The starting design was a 118-residue nanobody, modelled against a SnoaL-like domain-containing protein from Raineyella, possibly one domain of a larger chain.

Target: MDISGDLSALFETYSTLLAEGDLDHLARLYVYPAMVIAPHARLVVADQDQTRRFFAGSLKGYAEKGIVASQPAVTWSDQPGRGVAAAYVTFTNLDAEGREVNQEHYCYQLVQIDGWWKIATITPLLA

Starting nanobody: QVQLVESGGGLVQAGGSLRLSCAASGSLSSNSVMGWYRQAPGKERELVAAIQSGGDFTYYADSVKGRFTISRDNAKNTVYLQMNSLKPEDTAVYYCAAFDFIWGEVYWGQGTQVTVSS

Structure prediction before any mutation:
């Protein structure tokens, strides 16, 4: 069974919920606590309210840049054990004419809870 | 291009207070996160506090919770760090930084020295 298909479905759902502004359901795609890990930061995200607040700011940032949609691509994935996964995901951000504005790149660690894949760790891949 | 300029550092007695300011020139998106890092001699740079420019997200390192407060003034394009109950262990160069998840950009200020004497 191909983990890449399951994770692609998760990130398609992620992008749809974000574009619709459905931040309540978007926040449910995470397990809590979750963690943002970057070279200069290790941030604990304690609950759904923190996730909703962050993505409310993200929607404003997208609107400022004319971004109305995002297309995810799982460019690498692995399942090193039952119920745990890792993925690299590229999001292509699109304007209202469907033209690429930019891309975002992330590495994720995920866990399976009651049959559902959820995001546990997020690493933004920066230039 | 965004440039970050810190001010407000200095020498203070233990138990005292300082307020750091970081003025940003240029536009940061609403999803960007601005924060304060510190680096003491011989130590790694560590995140102290962070705030999202357009939302309500905040973060504090455990070592400063209850003592430091981060805030922003969007009209002045400025982020503040109110540092109360200062300890000698808070002595460091404090750097302002901005991180934009949409564009994958990181910007750093030049740093301001904070020295807390016993």

Numbering runs sequentially along each chain, not by an antibody scheme. All structures were predicted, and every verdict on binding was computed from them rather than measured.

The binder's CDR1 and CDR2 lay along a helical stretch of the target, from R53 to E64. Its CDR3 reached target Y62, N102, P124 and L126, while framework residues Y37 and W108 met the target's loop residue H40. Each step altered the best design so far, called the template, and only improvements were kept.

## Step 1: S30H + D56E

When S30H + D56E was tried, modelled binding dropped sharply. In CDR1, S30 had touched target G61 and hydrogen-bonded to E64; in CDR2, D56 had rested against target R53. The variant could not be placed reliably. Both new side chains were larger and may have fitted poorly, but their effects could not be separated.

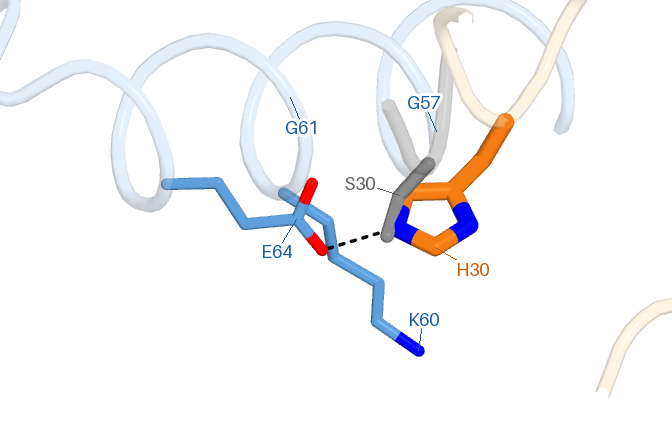
S30H beside target G57, K60, G61 and E64, with the old side chain gray, the new one orange and target residues blue. Here and below, any dashes link polar atoms that lie close in one sampled model; the text follows the consensus of the predictions, so the two can differ.

## Step 2: F99S

The F99S variant's predicted affinity stayed about level with the template's. The CDR3 phenylalanine had leaned on target L126, whereas serine found no lasting partner. The loop's other contacts shifted: binder F101 left target P124, I102 exchanged target Y62 and N102 for F54, and W103 gained target A41 and L43. These gains may have offset the losses. F99 was retained.

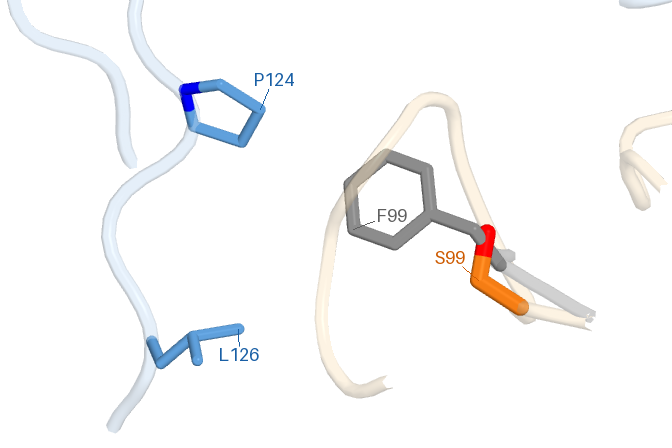
F99S with target P124 and L126.

## Step 3: V106L

Putting V106L into the binder lowered its predicted affinity. Valine, near the end of CDR3, had touched target L126, but leucine made no consistent contact. In this pose the longer, differently branched side chain apparently gave up a hydrophobic contact without finding another.

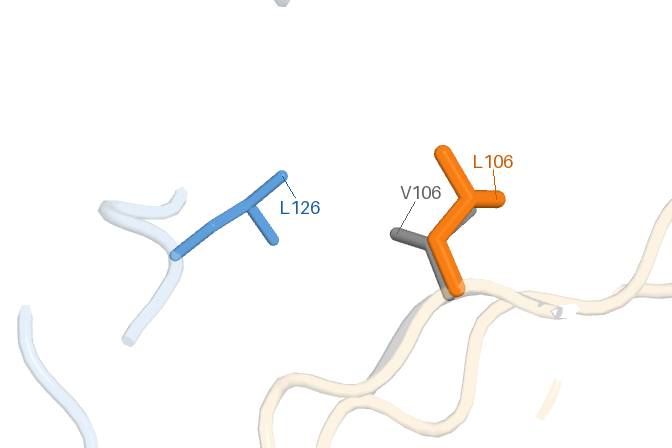
V106L with target L126.

## Step 4: F57S

With F57S, the binder was expected to bind much less tightly. The CDR2 ring had lain against target F54, and without it no dependable binding arrangement emerged. A small, polar serine presumably could not cover that aromatic patch on the helix.

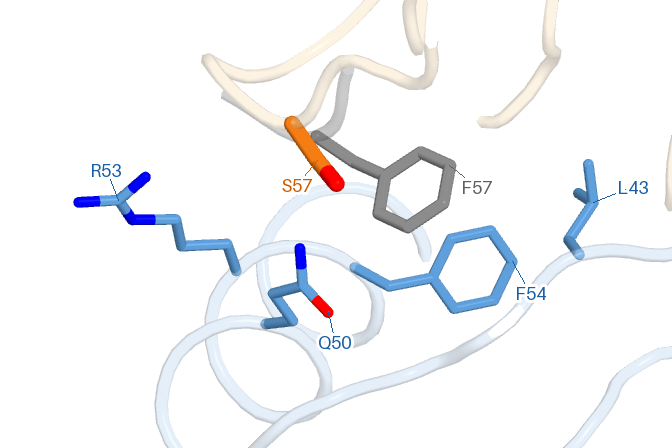
F57S laid onto the earlier design's pose, with target L43, Q50, R53 and F54.

## Step 5: N31D + G104T

Introducing N31D + G104T raised predicted binding, and the variant became the template. In CDR1, N31 had only brushed target F54, S58 and G61; aspartate settled against G61 and formed a salt bridge with K65. In CDR3, G104 had grazed target L126 and A127; threonine supplied a side chain that met P124 and L126.

The pose shifted as well. Binder F57 gained target Q50, F101 gained E104 and W103 gained A41, while binder F99 lost target L126 and I102 lost Y62 and its backbone hydrogen bond to N102. Charge pairing and added nonpolar contact were both plausible benefits, and this step could not distinguish them.

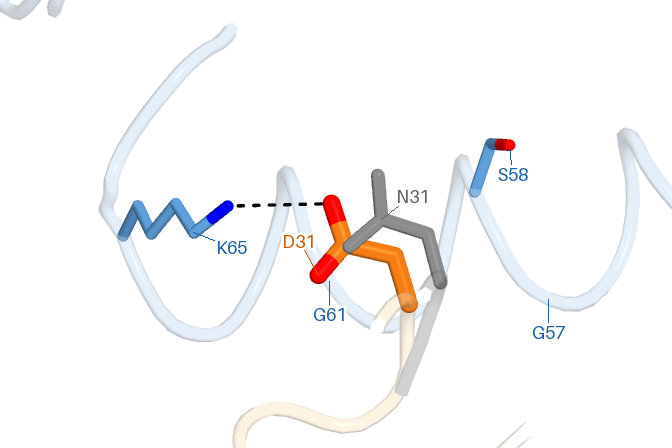
N31D with target G57, S58, G61 and K65.

## Step 6: Q52F + W103F

When Q52F + W103F was tried, binding fell steeply in the model. In CDR2, Q52 had touched target F54 and G57 and hydrogen-bonded to the F54 backbone. Phenylalanine, with no polar group, kept only the nonpolar contact with F54. In CDR3, F103 met target A41 and L43 just as tryptophan had, while binder D31 slipped off target G61. The lost hydrogen bond was a likely cost, though neither substitution was tested alone.

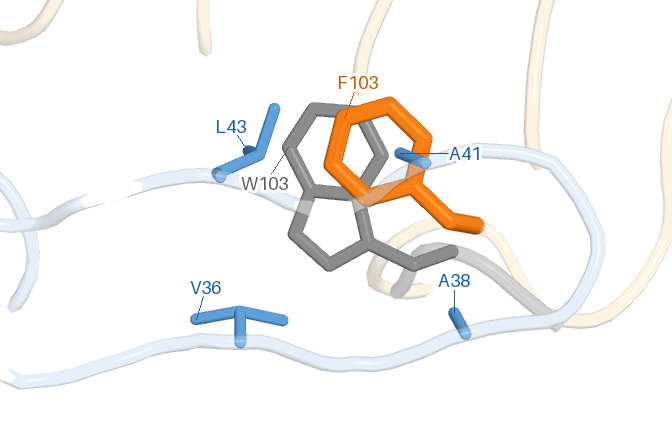
W103F with target V36, A38, A41 and L43.

## Step 7: F57Y

The F57Y variant's predicted affinity sank below the template's. Phenylalanine had sat against target Q50 and F54, but tyrosine only skimmed L43, Q50 and R53. The added hydroxyl may have pushed the ring away from F54. Together with the serine result, this suggested a site that preferred a large, wholly nonpolar side chain.

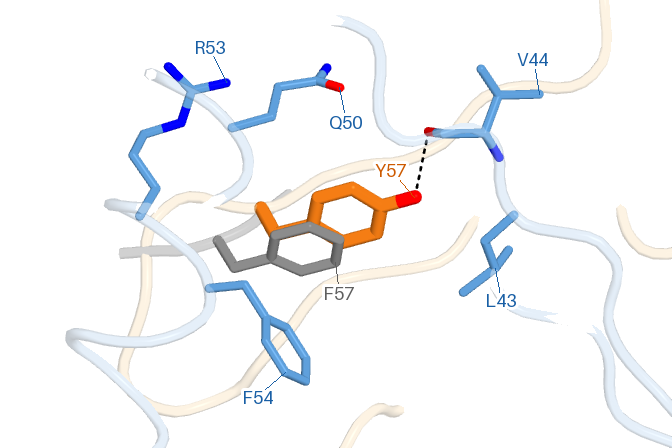
F57Y with target L43, V44, Q50, R53 and F54.

## Step 8: S29T + V106Y

Putting S29T + V106Y into the binder greatly reduced its computed affinity. In CDR1, S29 had been at the fringe of target E64 and K65, and threonine pressed against K65. V106, which in this template touched target H40, gave way to a tyrosine that met L126 instead.

Binder D31 lost target G61 and the K65 salt bridge, hydrogen-bonding to S58 instead. Binder F99 gained target P124, and F101 moved from target E104 to F54. The broken salt bridge may explain part of the decline, but either substitution could have caused it.

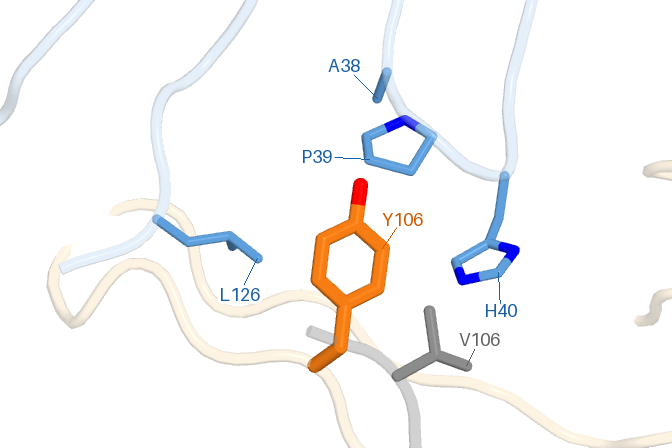
V106Y with target A38, P39, H40 and L126.

## Step 9: S29G

With S29G, the binder was expected to bind about as tightly as before. Serine had only lightly touched target E64 and K65, and glycine still grazed E64. The side chain seemed to contribute little in this template, which was left unchanged.

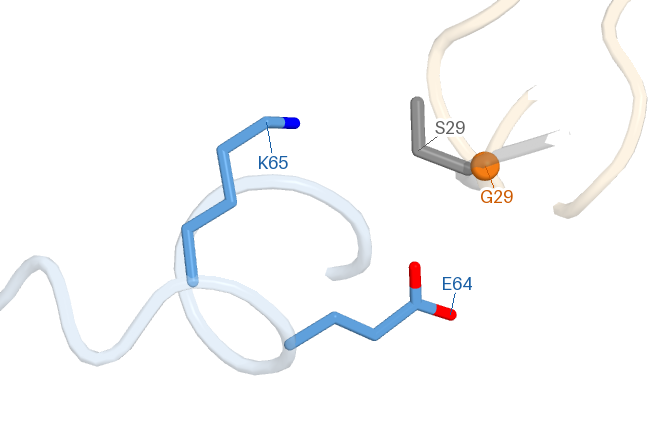
S29G with target E64 and K65.

## Step 10: M34T

Introducing M34T improved predicted binding and gave a new template. Neither residue made a lasting contact with the target, so the contacts did not explain the gain. This CDR1 position usually points into a nanobody's core, where a smaller side chain might have changed how the loops were seated.

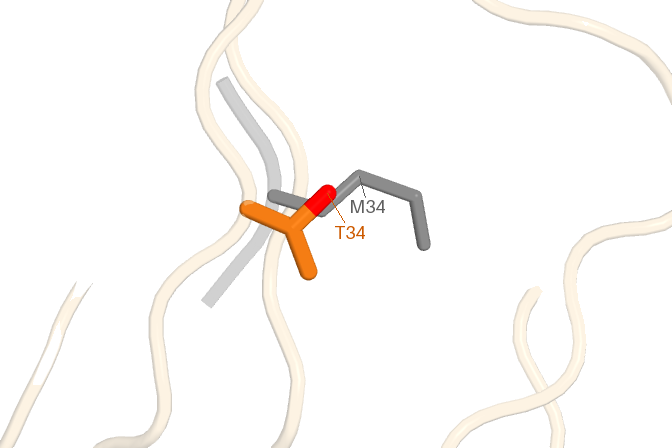
M34T, with no target residue close enough to be drawn.

## Step 11: T58P

When T58P was tried, modelled binding dropped heavily. The backbone of this CDR2 threonine had hydrogen-bonded to target Q50, and the proline variant had no trustworthy pose. Proline lacks an amide hydrogen and restricts the backbone, so it may have disrupted both that bond and the placement of neighbouring binder F57.

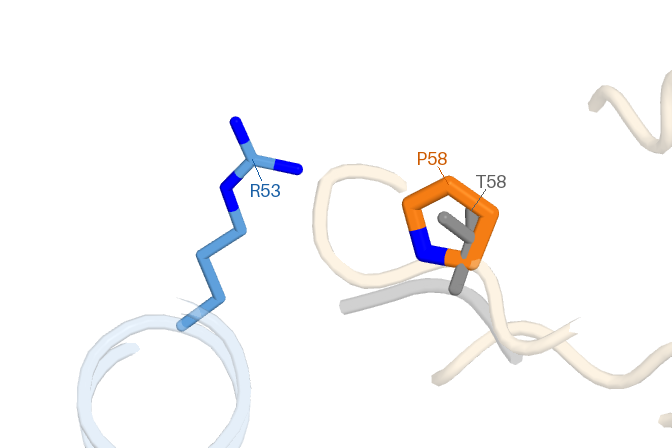
T58P laid onto the earlier design's pose, with target R53.

## Step 12: G55Y + F57V

The G55Y + F57V variant's predicted affinity fell far below the template's. Binder G55 had just brushed target G57, while binder F57 had rested on target R53 and F54. The model could not settle on a placement for the variant. Tyrosine may have crowded the helix or strained the CDR2 turn, and valine lacked the ring's reach; either could have been responsible.

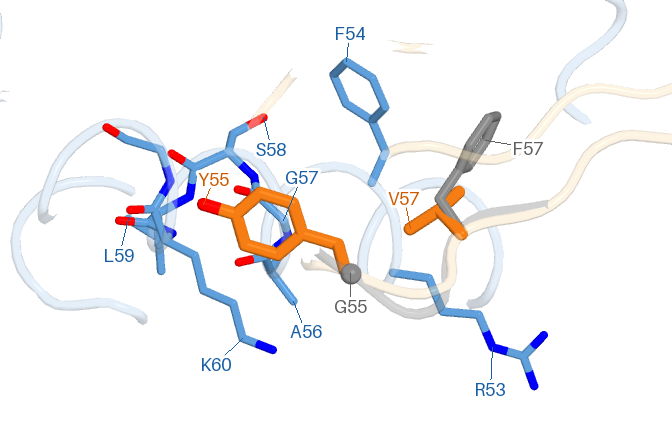
G55Y + F57V laid onto the earlier design's pose, with target R53, F54 and A56 through G61.

## Step 13: Q52F + W103V

Putting Q52F + W103V into the binder cut its predicted affinity severely. Q52 had again held the backbone of target F54, and W103 had spread across target A41, L43 and P124. No reliable pose remained. Phenylalanine could not make the hydrogen bond, and valine offered much less surface than tryptophan. Q52F was common to this step and step 6, which cast suspicion on it without clearing the substitutions at 103.

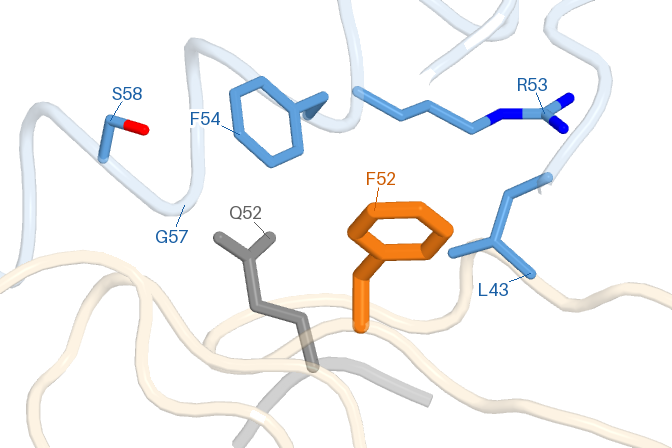
Q52F with target L43, R53, F54, G57 and S58.

## Step 14: V106L

With V106L, the binder was expected to bind much more tightly, and the variant became the template. Leucine touched target H40, as valine had, and the visible changes lay elsewhere. Binder S29 gained a hydrogen bond to target K65, V33 reached target F54, and F99 reached P124. Binder Y37 lost its hydrogen bond to the target H40 backbone, and W103 left P124.

The same substitution had lowered predicted binding in step 3, when position 106 faced target L126. Now that it faced H40, the extra length may have helped seat the whole interface. Its value evidently depended on the rest of the design.

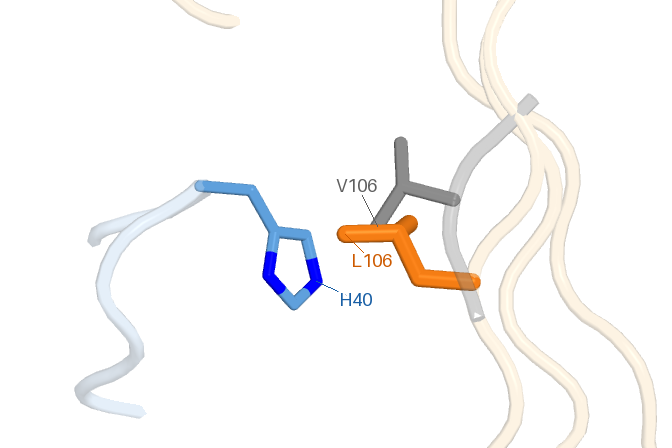
V106L with target H40.

## Step 15: D31N

Introducing D31N lowered predicted binding. Aspartate had touched target G61 and paired with K65, whereas neutral asparagine lay against S58 and hydrogen-bonded to it. Binder S29, D100 and I102 also lost their contacts with target K65, including the D100 salt bridge. New contacts from binder F101 to target P124 and from T104 to L126 did not compensate. This reversal isolated part of step 5 and suggested that the negative charge helped organize the binder around K65, so D31 stayed.

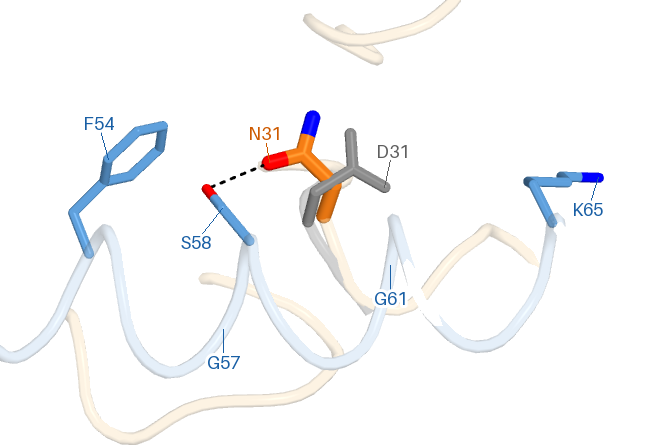
D31N with target F54, G57, S58, G61 and K65.

## Step 16: F99Y

When F99Y was tried, modelled binding held roughly steady. Phenylalanine had touched target H40, P124 and L126. Tyrosine kept the last two, while binder framework residue L47 lost target L43. As with serine earlier, the position appeared tolerant, and the template was unchanged.

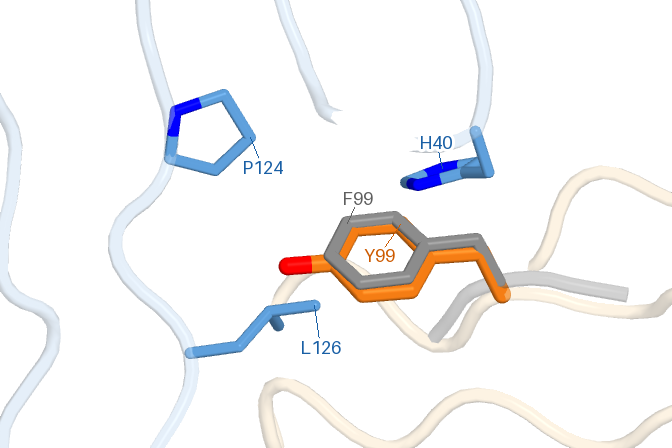
F99Y with target H40, P124 and L126.

## The resulting design

The best design came from step 14 and carried N31D + M34T + G104T + V106L. It was predicted to bind far better than the start, with a confidently modelled interface.

Final nanobody: QVQLVESGGGLVQAGGSLRLSCAASGSLSSDSVTGWYRQAPGKERELVAAIQSGGDFTYYADSVKGRFTISRDNAKNTVYLQMNSLKPEDTAVYYCAAFDFIWTELYWGQGTQVTVSS

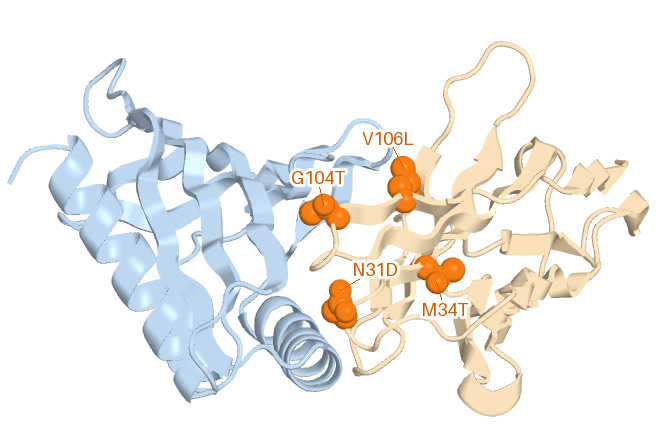
The final complex, with the target pale blue, the binder pale orange and side chains that differ from the start as orange spheres.

The predictions favored a close fit around target F54, with phenylalanine at binder position 57 and the hydrogen-bonding glutamine at 52 retained. Target K65 called for negative charge at binder position 31, where aspartate was joined by a salt bridge from binder D100. Against target H40, leucine was preferred at binder position 106, but only in the later template. Threonine at 34 helped without touching the target, while the separate worth of binder T104 and W103 remained unresolved. Binder positions 29 and 99 tolerated the single substitutions tried.

The models argued against serine or tyrosine at binder position 57, proline at 58 and removal of the charge at 31. Larger side chains at binder positions 30, 52, 55 and 56, and tyrosine at 106, also warranted caution, although each was tested only alongside another substitution.